Design review of a minibinder against a transcriptional regulator

The target was a transcriptional regulator, or possibly one domain of it, with this sequence: MKDTYYNDLTINTQIQSELDAFFEDFKGIVFAYAIMNKKDPSQMRIINNSPEWFTIYLEKKYQFIDPVIIRALRCVEDFFWESDVVLSDGYNLTRIFDESVQYDIYQGQTFPLHDYLNNLVVLSVISPKHSGIDIEKYRPHFLRFLVQLHQKTLNLYSQHQQKKNVFLSPRERQILKWVSAGKTYAEISVILSIAERTVKFHMGNIMKKLGVNNARHAIKLGTELRLLED

The starting site was a largely helical surface of hydrophobic side chains bordered by lysines and arginines. The binder, 79 residues in three helices, began as: SEEDRELIQALIRAIQEAVAKAMEQSGGDEQIRINILEDEAIEGGEELYNKGWNLVFDEPEDLAYFVVEAAKVLLEQLQ

Co-folded model of the target and the binder:
Amino acid sequence: MKDTYYNDLTINTQIQSELDAFFEDFKGIVFAYAIMNKKDPSQMRIINNSPEWFTIYLEKKYQFIDPVIIRALRCVEDFFWESDVVLSDGYNLTRIFDESVQYDIYQGQTFPLHDYLNNLVVLSVISPKHSGIDIEKYRPHFLRFLVQLHQKTLNLYSQHQQKKNVFLSPRERQILKWVSAGKTYAEISVILSIAERTVKFHMGNIMKKLGVNNARHAIKLGTELRLLED
Amino acid sequence: SEEDRELIQALIRAIQEAVAKAMEQSGGDEQIRINILEDEAIEGGEELYNKGWNLVFDEPEDLAYFVVEAAKVLLEQLQ
């Protein structure tokens, strides 16, 4: 089962750190890295450095009326946009940029990426009107960063999904639960009315399924993955 | 305004009808395009890209979902 929401806090904190580090050299730039699954655009995720605006944006579901998103859905090349010029030509009903300019979001360069999981991904690089930063010079740099960052995002979420899909048998869960409660294999054999060598066999399978090499790590990972909860 | 609200509601109905027709005929690999124009009707596909909404989705259900949600957001802005 795919995770189309991209909402894991630990993973997204790591991605936030990558974005913050990359844009440290571009002071004054607002960035937004957004992932929107085309089958469920309401679950859009945006990692950004302008949280007041993007919280409002997501709460009001502005992805559905954002002319930048609408254009990105049908193109692969990055593009420049301005609230003053482009919107007056075609998007008078949206009023989204009437709100965004209060947060200094009125022009930018957006880099679309369409991935193999049916996501629209964008990196929007939003500069102050008179920033002196030559976005044109850095366009290839931003594009390469987006591709590398998004591949990392997909790898992290793929590994996360694999960990969530770890299935211990009912017997394996019982054994891990008693081990986490501090019982010896001999005690567990009595509790479950099975041979002690059978307890050891199941514990070996548990460690193999969890990708760990000792019982202590199996207990820790099993707790973190909530495998001990029924 | 009331005129804007009525236009949006008419667009929703027209889009729902177009999607229903496309789903009835669906089975092809062709993308469905709907051009949503605000105050100006502009004919010709490429000019609509610069003057209005030009939505392209692979499946008619995805396009319908997007357009209906967009219309809901527009109606809330008019409140």
């Amino acid at each position: 089962m795919k995770d189309t929401y991209y909402n894991d806090l630990t993973i997204n904190t790591q991605i936030q750190s990558e974005l913050d580090a990359f844009f440290e050299d571009f002071k004054g730039i607002v960035f937004a890295y957004a992932i929107m699954n085309k089958k469920d655009p309401s679950q859009m995720r945006i990692i950004n450095n302008s949280p007041e605006w993007f919280t409002i944006y997501l709460e009001k579901k502005y992805q559905f009326i954002d002319p930048v998103i609408i254009r990105a859905l049908r193109c692969v090349e990055d593009f420049f946009w301005e609230s003053d010029v482009v919107l007056s030509d075609g998007y008078n009903l949206t009023r989204i940029f009437d709100e965004s300019v209060q947060y200094d979001i009125y022009q930018g360069q957006t880099f679309p990426l369409h991935d193999y999981l049916n996501n629209l991904v964008v990196l929007s690089v939003i500069s102050p009107k008179h920033s002196g930063i030559d976005i044109e010079k850095y366009r290839p740099h931003f594009l390469r960063f987006l591709v590398q960052l998004h591949q990392k995002t997909l790898n992290l979420y793929s590994q996360h999904q694999q960990k969530k899909n770890v299935f211990l048998s009912p017997r394996e869960r019982q054994i891990l639960k008693w081990v986490s409660a501090g019982k010896t294999y001999a005690e567990i054999s009595v509790i479950l009315s099975i041979a002690e060598r059978t307890v050891k066999f199941h514990m070996g399978n548990i460690m193999k399924k969890l990708g760990v090499n000792n019982a202590r790590h199996a207990i820790k990972l099993g707790t973190e993955l909530r495998l001990l909860e029924d | 305004s009331e005129e804007d609200r009525e236009l949006i509601q008419a667009l929703i109905r027209a889009i729902q009808e177009a999607v229903a027709k496309a789903m009835e005929q669906s089975g092809g690999d062709e993308q469905i395009r709907i051009n949503i124009l605000e105050d100006e009707a502009i004919e010709g596909g490429e000019e609509l890209y610069n003057k209005g909404w030009n939505l392209v989705f692979d499946e008619p259900e995805d396009l319908a979902y997007f357009v209906v949600e967009a219309a809901k957001v527009l109606l809330e802005q008019l409140q």

At the outset, the binder's third helix and the preceding loop covered target Phe64, Ile65, Ile70 and Leu73. All structures and outcomes here were predicted by a model, and none was measured.

The first variant changed binder glutamate 61 to glutamine and lysine 72 to tyrosine. The predicted outcome was a steep decline in binding. Neither third-helix residue had made steady contact with the target, and the variant could not be placed reliably, so contacts did not explain the loss.

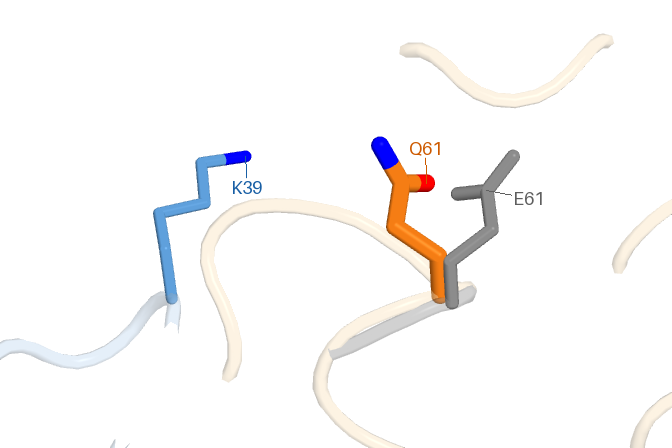
Glutamate 61 to glutamine, overlaid on the starting pose near target Lys39, with the old side chain gray, the new orange and the target blue. Only one of the repeated predictions is pictured each time, with dashes for its possible hydrogen bonds; some don't hold up in repeat predictions, and the text doesn't count them.

With tyrosine 49 to glutamate and valine 73 to glutamate, the binder was expected to bind far more weakly than the incumbent, still the starting design. Binder Tyr49 had rested on target Arg71, and binder Val73 on target Lys61, Tyr62 and Ile65. No dependable pose remained, perhaps because a carboxylate was costly to bury where valine had been.

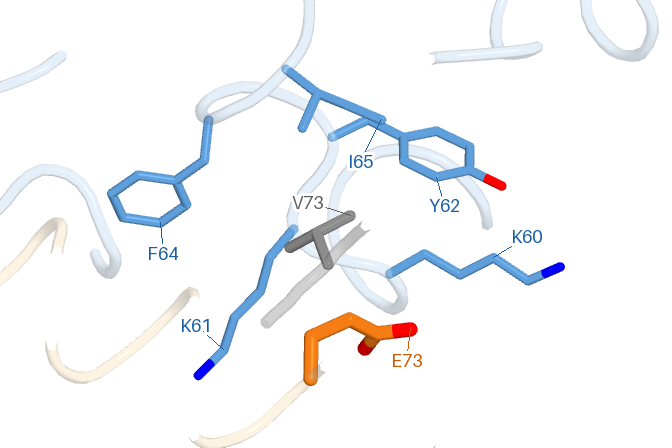
Valine 73 to glutamate on the starting pose, beside target Lys61, Tyr62 and Ile65.

Changing glycine 52 to serine and glutamate 69 to arginine was predicted to reduce affinity sharply. Binder Gly52 had no steady partner, while binder Glu69 had lain against target Phe64. Serine may have strained the loop, or arginine may have suited the basic border poorly, but the new pose was too uncertain to tell.

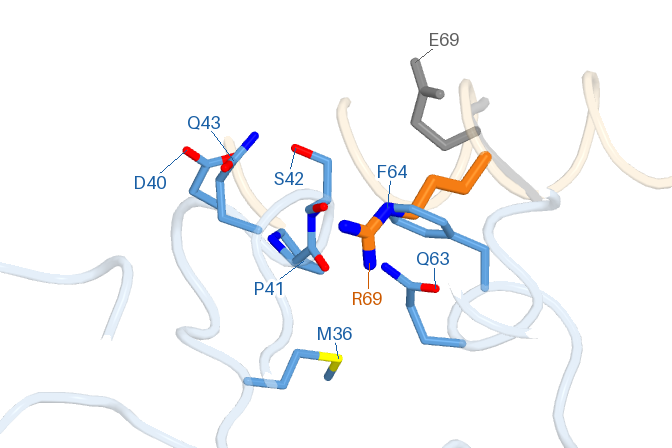
Glutamate 69 to arginine on the starting pose, near target Pro41, Gln63 and Phe64.

Next came tryptophan 53 to leucine and valine 73 to aspartate, and modelled binding fell heavily. The binder's loop tryptophan had covered target Ile65, Ile70 and Thr94. Shrinking it while putting a charge at position 73 plausibly eroded the hydrophobic interface, and no clear pose emerged.

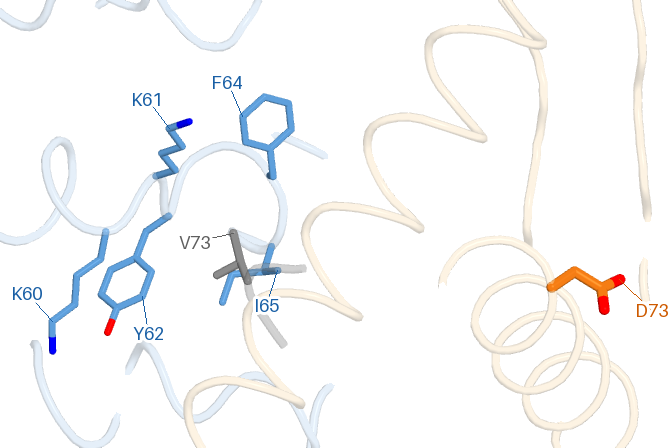
Valine 73 to aspartate on the starting pose, beside target Tyr62 and Ile65.

A variant carrying aspartate 4 to tryptophan and alanine 70 to tyrosine was computed to bind much more weakly than the incumbent. Binder Asp4 had lacked a steady contact, whereas Ala70 had sat directly against target Phe64, possibly leaving no room for a ring. The variant found no convincing placement.

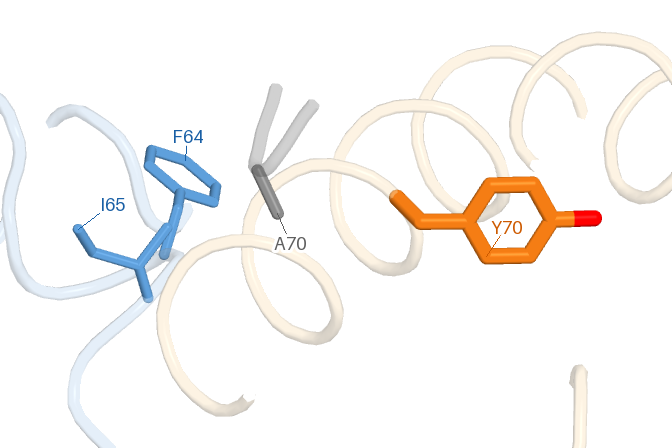
Alanine 70 to tyrosine on the starting pose, against target Phe64 and Ile65.

Valine 73 to methionine with glutamine 77 to isoleucine was predicted to lower affinity greatly. Both original residues, a turn apart on the binder's third helix, had touched target Tyr62. The pose became uncertain, suggesting that hydrophobic character alone was not enough here.

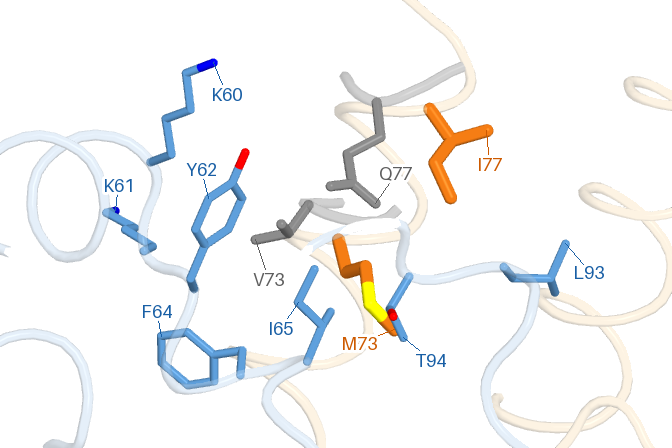
Valine 73 to methionine and glutamine 77 to isoleucine on the starting pose, near target Tyr62 and Ile65.

The next replacements were glutamate 61 to glutamine and alanine 64 to glutamine. The predicted outcome was a large improvement in binding, and this variant became the incumbent. Neither binder position had held a steady contact, but in a shifted pose both glutamines lay against target Phe201, whose ring could suit their neutral amides. Binder Asp4 gained a salt bridge to target Arg74, while binder Trp53 and Leu55 left target Ile70. Gln61 had also appeared in the first variant, so it did not guarantee a gain, and neither glutamine was tested alone.

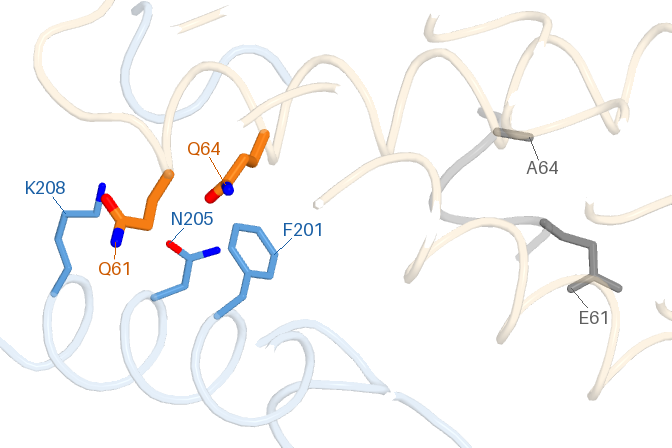
Glutamate 61 to glutamine and alanine 64 to glutamine, with the old binder overlaid on the new pose near target Phe201, Asn205 and Lys208.

With arginine 5 to valine and asparagine 35 to tryptophan added, the binder was expected to bind about as strongly as the incumbent, which stayed. Binder Arg5 had only grazed target Asp89, but binder Asn35 had hydrogen-bonded to target Arg171 and the Leu192 backbone. Neither new residue made steady contact, so those bonds appeared dispensable.

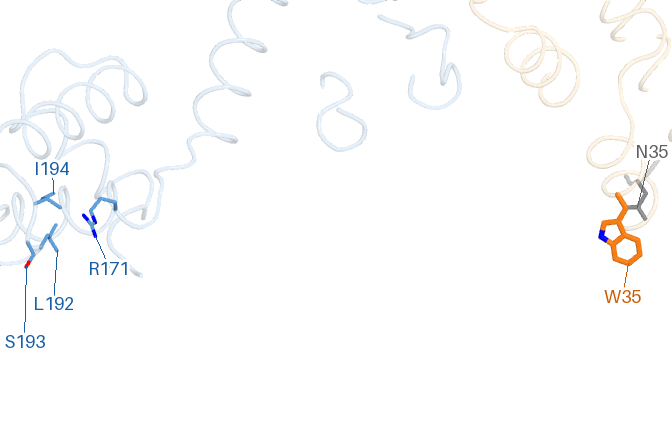
Asparagine 35 to tryptophan, near target Arg171, Leu192 and Ile194.

Isoleucine 42 to methionine with alanine 70 to leucine was predicted to cut affinity severely. Binder Ile42, on the second helix, had nestled against target Thr198 and Phe201. No reliable pose survived, and although methionine may have contributed, crowding at binder position 70 was again plausible.

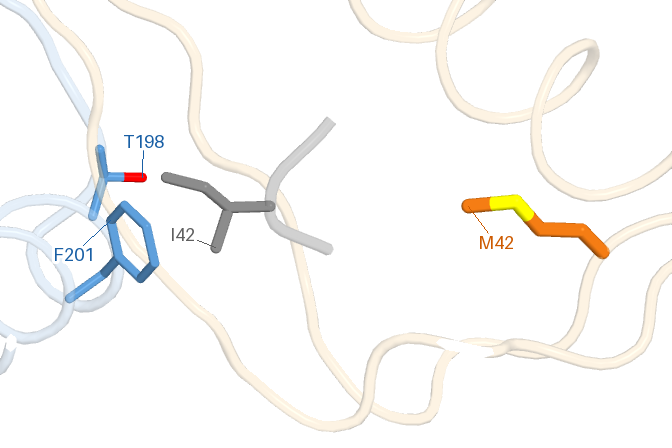
Isoleucine 42 to methionine on the earlier pose, beside target Thr198 and Phe201.

Another variant changed arginine 5 to glutamate and glutamate 43 to lysine. Modelled binding improved, and both replacements joined the incumbent. Binder position 5 lost its faint touch on target Asp89, and position 43 traded a salt bridge with target Arg197 for simple packing, which did not explain a gain. The benefit may have been indirect: binder Ile8 reached target Arg74, binder Ile42 reached target Arg197, and the binder's Val56 backbone hydrogen-bonded to target Lys38.

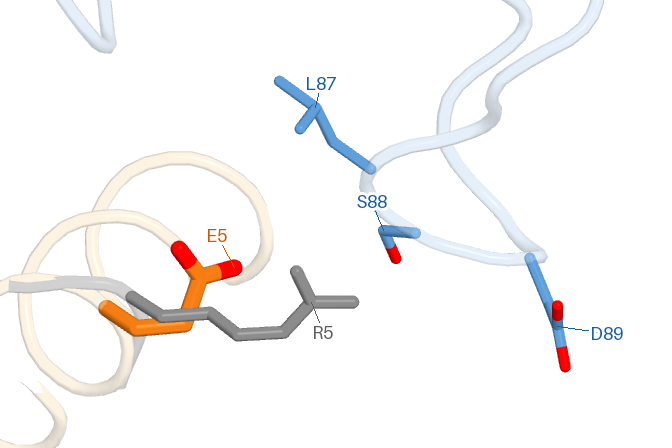
Arginine 5 to glutamate, near target Leu87, Ser88 and Asp89.

A binder with valine 56 to lysine and valine 73 to phenylalanine was computed to bind more weakly than this incumbent. Binder Lys56 gained a hydrogen bond to the target's Arg74 backbone but lost valine's contact with target Leu73. Binder Phe73 kept target Tyr62 and Ile65 but lost Lys61. Compact valine probably fitted better at one or both positions.

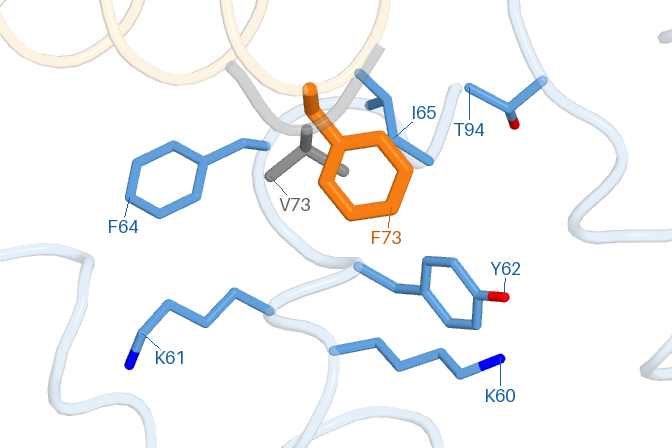
Valine 73 to phenylalanine, beside target Lys61, Tyr62 and Ile65.

Alanine 70 to phenylalanine with glutamine 77 to threonine was predicted to reduce affinity greatly. The binder adopted a different pose, with its new ring among target Pro41, Gln63, Phe64, Ile70 and Leu73. Binder position 77 gave up a backbone hydrogen bond to target Arg95 and moved to target Lys38 and Lys39. The ring's broader contacts may have come at the cost of displacing the helix.

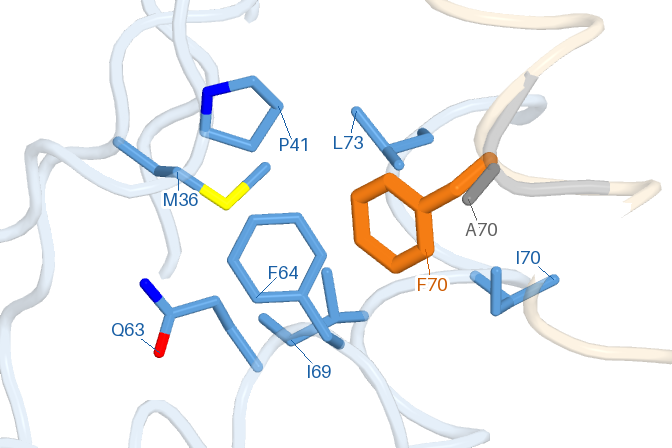
Alanine 70 to phenylalanine, with the old binder overlaid on the new pose near target Phe64, Ile70 and Leu73.

Aspartate 4 to asparagine and isoleucine 42 to valine followed, with essentially no change in predicted binding, and were not kept. Binder Asn4 replaced the salt bridge to target Arg74 with hydrogen bonds, while binder Val42 still met target Arg197, Thr198 and Phe201. Both conservative replacements apparently did the original jobs.

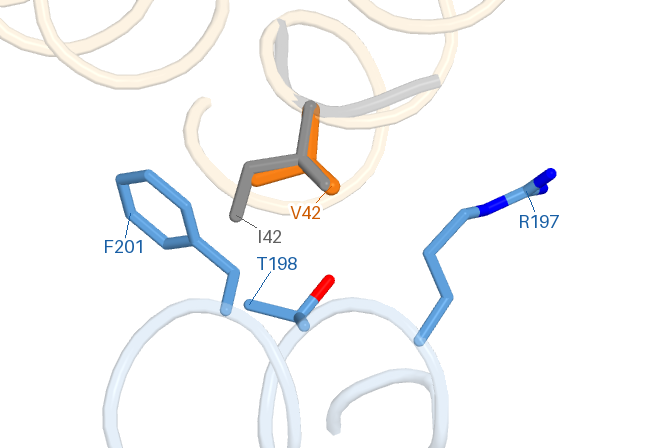
Isoleucine 42 to valine, beside target Arg197, Thr198 and Phe201.

With glutamine 16 to glutamate and glutamine 77 to leucine, expected binding roughly matched that of the incumbent, which remained. Binder position 16 exchanged contact with target Tyr91 for a hydrogen bond to the target's Asn92 backbone. Binder Leu77 lost the bond to target Arg95 and merely brushed its surroundings, suggesting that glutamine was not essential there.

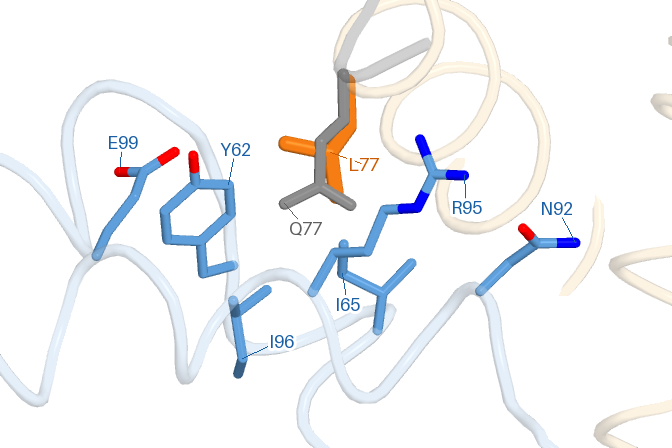
Glutamine 77 to leucine, near target Tyr62, Arg95 and Ile96.

Glutamine 9 to lysine with leucine 11 to methionine was predicted to leave affinity about the same, and the incumbent stood. Binder Lys9 reached target Tyr91, and binder Met11 settled on target Ile70, which leucine had only skimmed. Losses elsewhere, including binder Glu38's salt bridge to target Arg171, may have offset these additions.

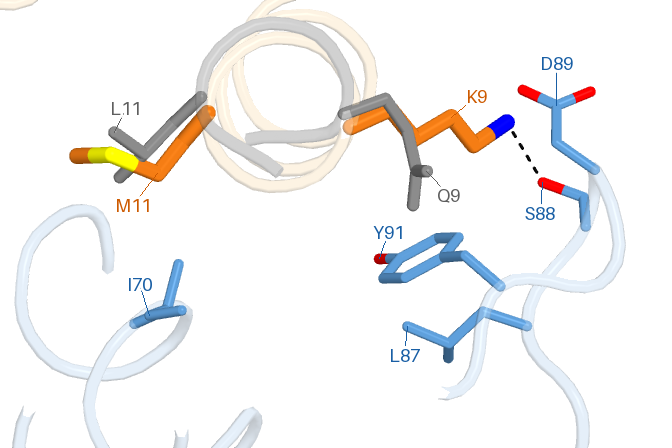
Glutamine 9 to lysine and leucine 11 to methionine, near target Ile70 and Tyr91.

The best design, predicted to bind far more strongly than the start, carried arginine 5 to glutamate, glutamate 43 to lysine, glutamate 61 to glutamine and alanine 64 to glutamine: SEEDEELIQALIRAIQEAVAKAMEQSGGDEQIRINILEDEAIKGGEELYNKGWNLVFDEPQDLQYFVVEAAKVLLEQLQ

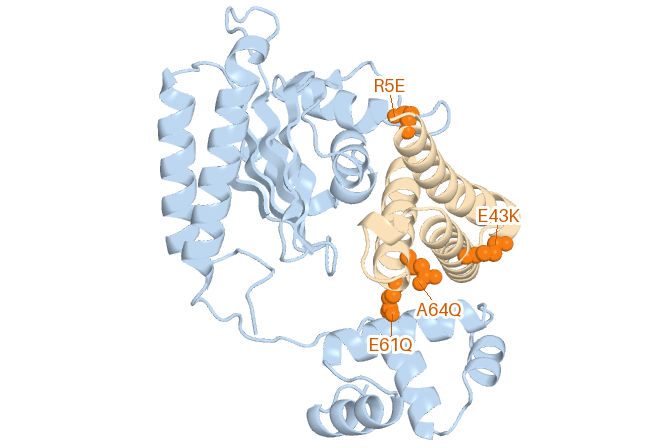
The final complex, with the target pale blue, the binder pale orange and the replaced side chains as orange spheres.

Overall, the predictions favored a third helix spanning target Phe64 and Phe201. Binder Tyr65 touched both rings, aromatic Phe66 and small Ala70 met the first, and neutral Gln61 and Gln64 met the second, alongside isoleucine or valine at position 42. Hydrophobic binder Trp53, Val56 and Phe57 covered target Leu73, while acidic binder residues paired with target Lys39, Lys61, Arg74 and Arg197. The models disfavored every variant that enlarged binder Ala70 or replaced binder Val73 with an acidic or bulkier residue. Those replacements always had a companion, so their individual effects remained inferences, but they were the clearest ones to avoid.